Side-chain replacements in a nanobody against a cytochrome c biogenesis protein

A glutamate on a helix stood out at this site, a charged residue next to strands rich in aromatic and aliphatic side chains. It belonged to the target, a cytochrome c biogenesis protein from the FCB group of bacteria. All structures and outcomes described here were predicted by computation, and none was measured.

Target sequence: MVFGAISFMQNNIAYVSAKAAEQTTRTVQVKGSWVKDMKTFYDPNTNTFHFYMMDDQKTILPVVLAGAKPNNFEIANDVVAKGRYEDGAFQASEVLTKCPSKYQSKTGPQASTQQASSSYN

Starting nanobody sequence: EVQLVESGGGVVQPGGSLRLSCAASGFEFRYYLSAWYRQAAGIERELIASIYPIGSAKYVDSVKGRFTISRDNSENTMYLQMNSLRAEDTGLYYCARGEPFTTRYAYWGQGTLVTVSS

Predicted complex (target, then binder):
């Protein structure tokens, strides 16, 4: 029982609001939507992809993702960013997207990170 | 195009108060790290207060407790409330917009002059 609780905590990074993410130094997850009205960009000097997301409290969170734009990012319904708030932005190692297609895409610097292509409908 | 326009500067006595405004066009403050800088004659511009997209604010020690940065997203205006003004607060006050992941400010207003004199 204690071993199972420890394993659960290790496998389940907490979901928090954008404002709560600012208040902690732990790795957390923020769920929300990509802000489509704002341009995204890739910075080749730092190998980072930059975008804005909005959590369920309507808080705007700038996100800096290590690596390139996730596959199917522009058609995603929801995003989950995993990382820490630092230096005025959420420094994400991984972004999960939920698309209207039958596939989900995952992107990040992890070796085990899975990227999947999906069709746009 | 991105524009920032400061207003509200003037002459005020020590201990007095003044409220600066920064009206923005071409972007919305709610998405950007934004700041107030000041510049006294003969020295570099100094960051004095910043406000992040998330809404939190930071201040340099010399203005903590006296100055308050805020914004009104519906009017797309950033403010600096300055209380308990001192002679050393005299200078040209700029608003600036940056990016939330860097400390670089890429867009600047023309400045509004604050003079604190007896």

Residues are numbered sequentially along each chain, without an antibody numbering scheme. At the start, that glutamate, Glu22, formed a hydrogen bond with binder Ser56 and touched binder Ile54, both in CDR2. In CDR1, binder Tyr31 lay against target Val35, Met38, Tyr52 and Ile60, while Phe101 in CDR3 met target Phe41 and His50.

The first mutant, G98A in CDR3, was predicted to be severely damaging. Binder Gly98 had no steady target contact, yet with alanine there the nanobody could not be placed with confidence. The contacts did not explain this, though the loop may have needed a backbone shape that glycine adopts more easily.

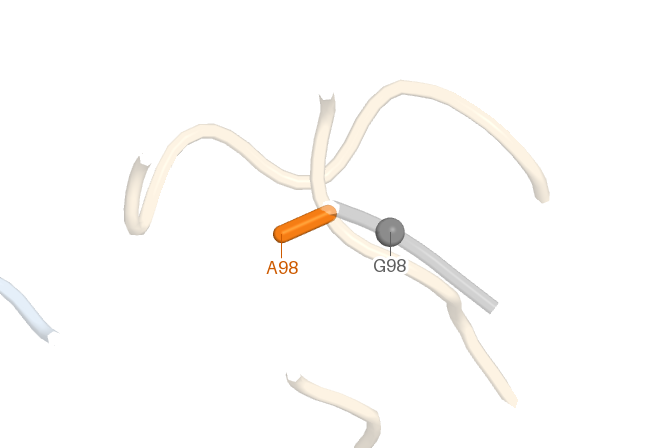
G98A is shown with the old residue in gray and the new in orange; target residues, blue in close-ups, were too distant to be drawn. These views use one predicted model apiece and draw its polar contacts as dashes; the text goes by what most predictions agree on, which may be fewer bonds.

With E99L, also in CDR3, the modelled interaction got stronger, and this mutant became the best design so far. Neither glutamate nor leucine made steady contact with the target, so the benefit of trading a charge for a hydrophobic group had no direct explanation at the interface.

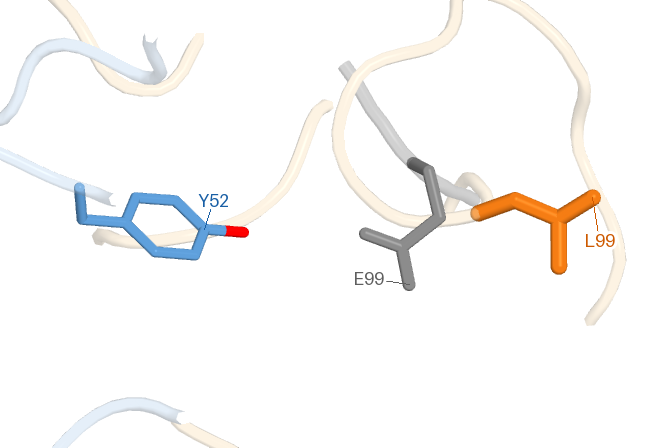
E99L is shown with target Tyr52.

Adding I54A in CDR2 was predicted to be advantageous, and it was carried forward. In the best design so far, binder Ile54 had rested on target Glu22, Thr59 and Tyr85. Alanine instead sat against helix residues Ala18, Lys19 and Glu22, with a backbone hydrogen bond to Glu22. Nearby, binder Tyr52 exchanged target Gly88 for Glu22 and Tyr85, and binder Pro53 gained target Ile60. The smaller side chain probably let the loop settle more snugly against the helix.

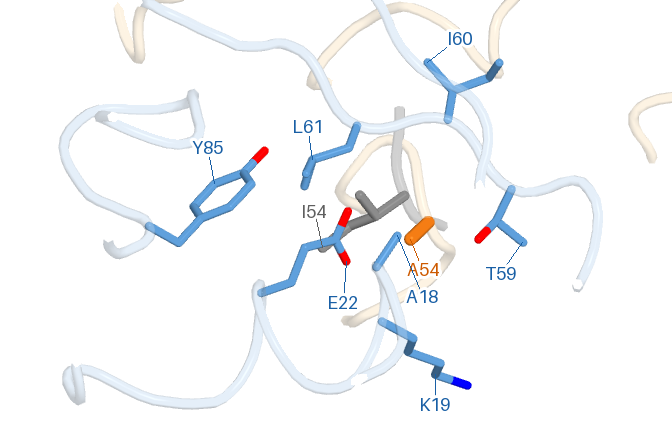
I54A is shown among target Ala18, Lys19, Glu22, Thr59 and Tyr85.

A54H made the modelled interaction much weaker. Where alanine had fitted against the target helix, histidine gave no reliable binding arrangement. Both isoleucine and histidine fared worse than alanine, which suggested that space here was limited.

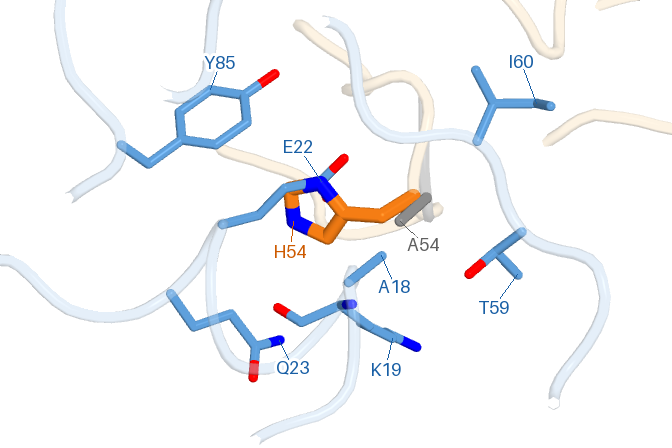
A54H is laid onto the earlier design's pose, near target Ala18, Lys19, Glu22 and Gln23.

The double mutant A57T+L99E strengthened the modelled interaction and became the best design so far. It put threonine in CDR2 and restored the original glutamate in CDR3, keeping Ala54. Neither position touched the target steadily before or after, so contacts offered no explanation, and neither replacement could be credited alone. Leucine at binder position 99, although favored earlier, was evidently dispensable.

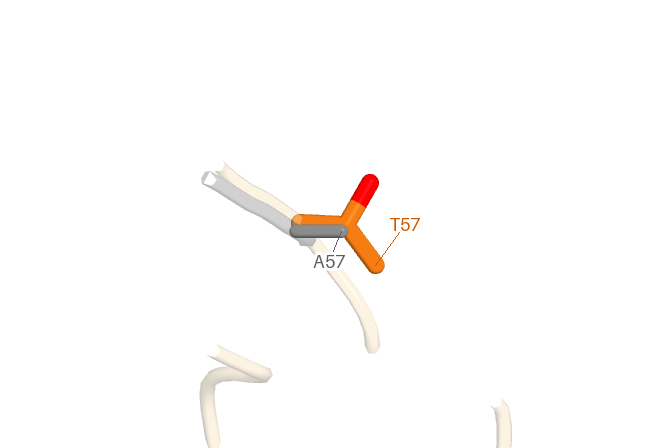
A57T is shown with no target residue near enough to be drawn.

F101I in CDR3 was predicted to be highly damaging. By now binder Phe101 nestled among target Phe41, His50, Phe51, Tyr52, Pro62, Val63, Val64 and Ala89, all on strands. With isoleucine, no convincing complex emerged. Isoleucine is hydrophobic too, but its shorter, branched shape probably could not cover the surface reached by a flat ring.

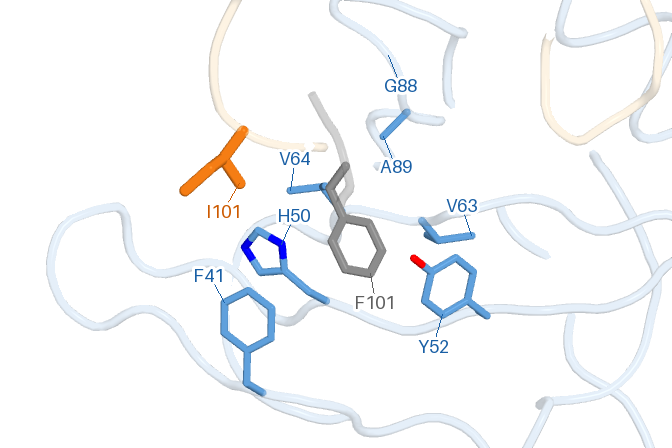
F101I is overlaid on the earlier design's pose, with target Phe41, His50, Tyr52 and Val64.

The modelled interaction became far weaker with P53L in CDR2. Binder Pro53 had lain against target Ile60 and Pro62. Leucine kept Pro62, reached target Tyr52 and made a backbone hydrogen bond to Glu22, but gave up Ile60. Binder Arg30 also lost Ile60, and binder Ala54 lost target Ala18. Proline's rigid ring may have held the loop in a shape worth more than the new hydrogen bond.

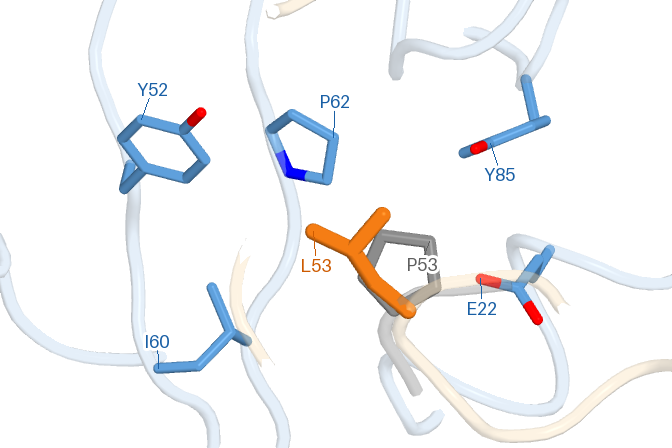
P53L is shown with target Glu22, Tyr52, Ile60 and Pro62.

P100I, in CDR3, was predicted to do substantial damage. Binder Pro100 only grazed target Tyr52, yet the isoleucine mutant had no dependable placement. So light a contact hardly explained the loss; perhaps the proline helped to orient neighboring Phe101.

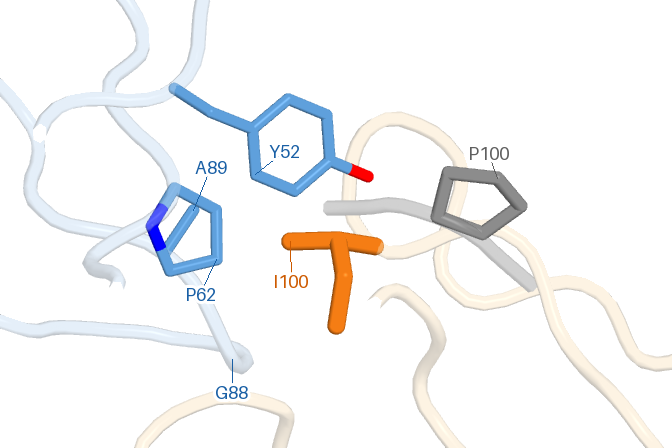
P100I is shown beside target Tyr52, Pro62, Gly88 and Ala89.

F101Q greatly weakened the modelled interaction. The ring's broad contact with the target strands gave way to an uncertain binding geometry. Glutamine's flexible, polar side chain was presumably a poor match for this mostly hydrophobic patch.

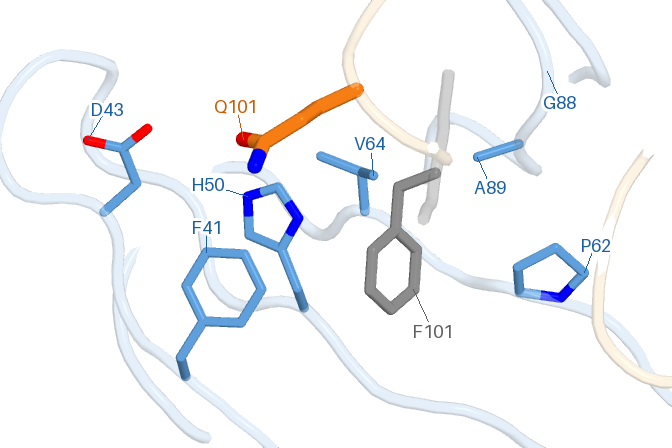
F101Q is laid onto the earlier design's pose, near target Phe41, Asp43, His50 and Val64.

In CDR1, the pair R30Y+Y32N was predicted to be very damaging. Binder Tyr30 touched target Ile60, as arginine had. Binder Tyr32 had brushed target Met38 and Tyr52, whereas asparagine formed a hydrogen bond to that tyrosine. Over in CDR2, Ser56 lost its hydrogen bond to target Gln23, hinting at a shift in how the nanobody sat. The harm could not be assigned to either replacement alone.

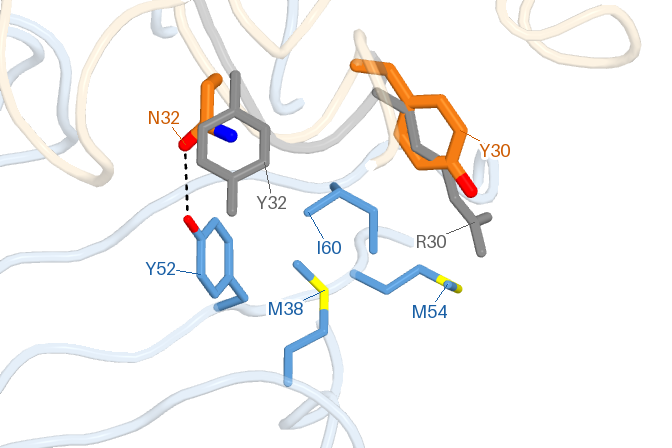
R30Y+Y32N is shown with target Met38, Tyr52, Met54 and Ile60.

With S56R in CDR2, the modelled interaction got much weaker. Binder Ser56 had lain against target Glu22, bonding to it through both backbone and side-chain hydrogen bonds, and had also bonded to Gln23. Arginine might seem a natural partner for glutamate, but it left the complex poorly defined. It was probably too long for the close polar network that serine made.

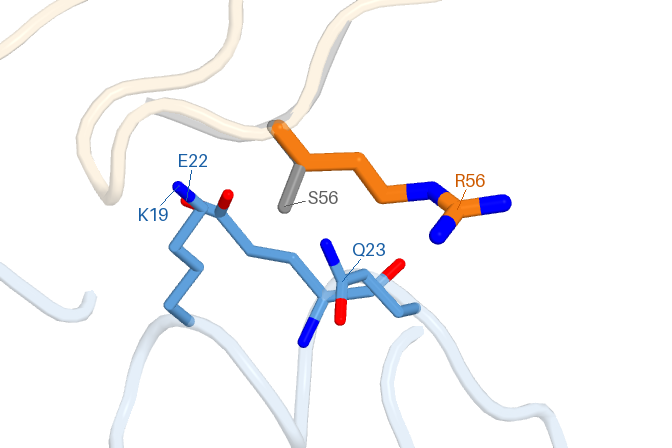
S56R is overlaid on the earlier design's pose, beside target Lys19, Glu22 and Gln23.

The prediction for F101S was heavily damaging. No trustworthy arrangement replaced the one in which the ring met target Phe41, His50 and their neighbors. Small, polar serine would likely have left most of that space empty.

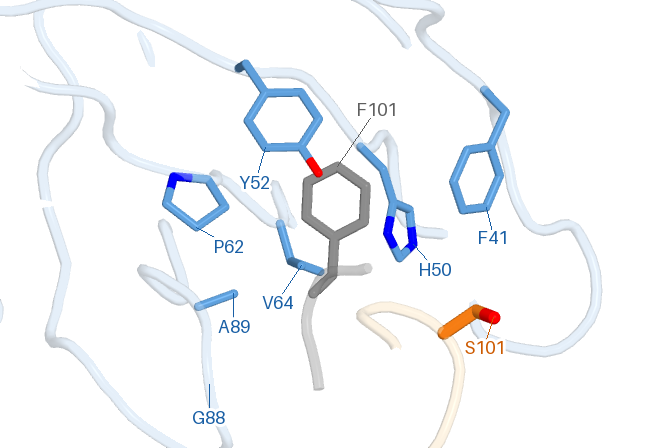
F101S is laid onto the earlier design's pose, with target Phe41, His50, Tyr52 and Pro62.

F101T left the modelled interaction far weaker, with the nanobody's position unresolved. Threonine has a methyl group that serine lacks, but this apparently came nowhere near replacing the ring's contact with the target strands.

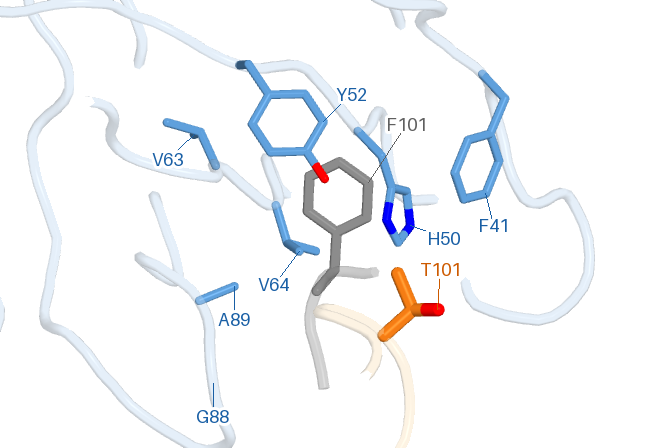
F101T is overlaid on the earlier design's pose, among target Phe41, His50, Val63 and Val64.

Y32W+F101I, spanning CDR1 and CDR3, was predicted to be severely damaging. It altered both binder Tyr32's glancing contact with target Met38 and Tyr52 and binder Phe101's extensive packing, and no credible complex resulted. F101I had been very damaging alone, so tryptophan evidently did not rescue it, though its own effect remained unknown.

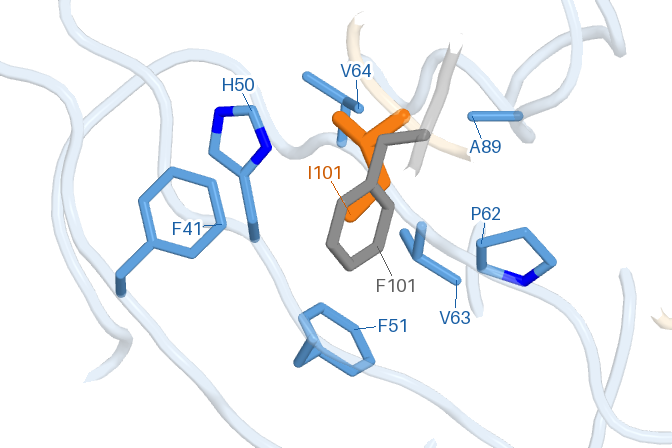
The F101I replacement of this pair is shown with target Phe41, His50, Phe51 and Pro62.

T102E in CDR3 sharply weakened the modelled interaction. Binder Thr102 had lightly touched Asp87 and Gly88 in a target loop, while the glutamate mutant could not be positioned reliably. Repulsion between the new negative charge and Asp87 was a plausible cause, as was the added length.

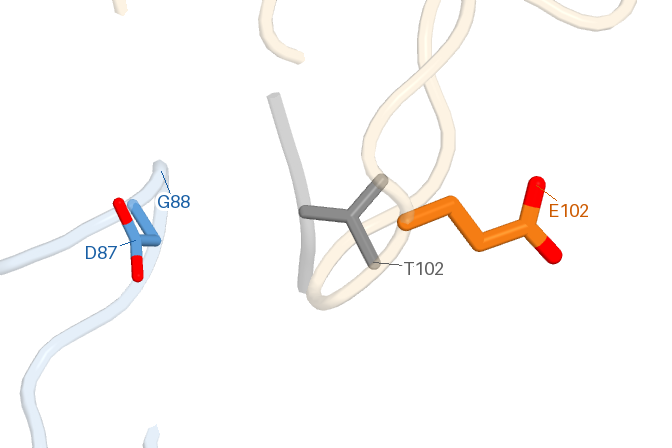
T102E is shown next to target Asp87 and Gly88.

F101L was predicted to be strongly damaging. Leucine retained much of phenylalanine's hydrophobic bulk, yet gave no well-defined fit against the target strands. Taken with isoleucine, glutamine, serine and threonine, this suggested that the patch needed the size and flatness of the ring as well as its hydrophobicity.

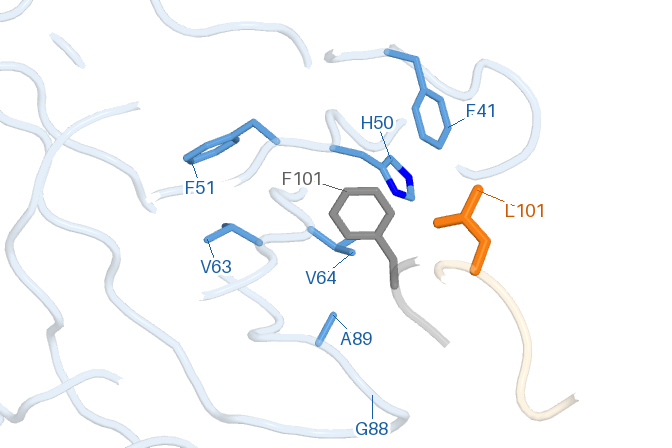
F101L is laid onto the earlier design's pose, near target Phe41, His50, Phe51 and Val64.

The best design overall came from the A57T+L99E mutant. Because position 99 had returned to glutamate, it differed from the start only by I54A+A57T. Its complex was confidently predicted, and its modelled interaction was much stronger than that of the starting nanobody.

Final nanobody sequence: EVQLVESGGGVVQPGGSLRLSCAASGFEFRYYLSAWYRQAAGIERELIASIYPAGSTKYVDSVKGRFTISRDNSENTMYLQMNSLRAEDTGLYYCARGEPFTTRYAYWGQGTLVTVSS

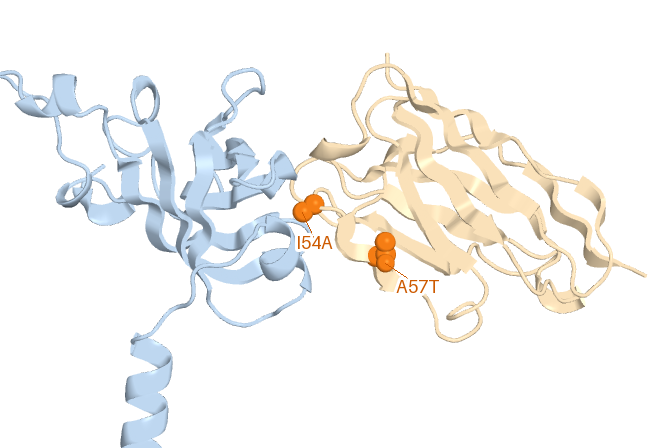
The whole final complex is shown with the target in pale blue, the binder in pale orange and the I54A+A57T side chains as orange spheres.

The predictions favored a binder that engaged both the target's strands and its helix. On the strands, they favored phenylalanine at binder position 101, against target Phe41, His50 and their neighbors; every aliphatic or polar substitute tried fared far worse, and other aromatics went untested. At the helix, they favored small binder residues, with Ala54 lying close to target Glu22 and Ser56 hydrogen bonding to Glu22 and Gln23. Binder Arg30, Tyr31, Tyr52, Pro53 and Thr103 completed the interface, although of these only Pro53 was replaced on its own.

The predictions also favored keeping binder Pro53, Gly98 and Pro100, probably for loop shape. They argued against bulk at binder positions 54 and 56, glutamate at position 102 near target Asp87, and the R30Y+Y32N pair. A new hydrogen bond did not guarantee a stronger modelled interaction when established contacts elsewhere were lost.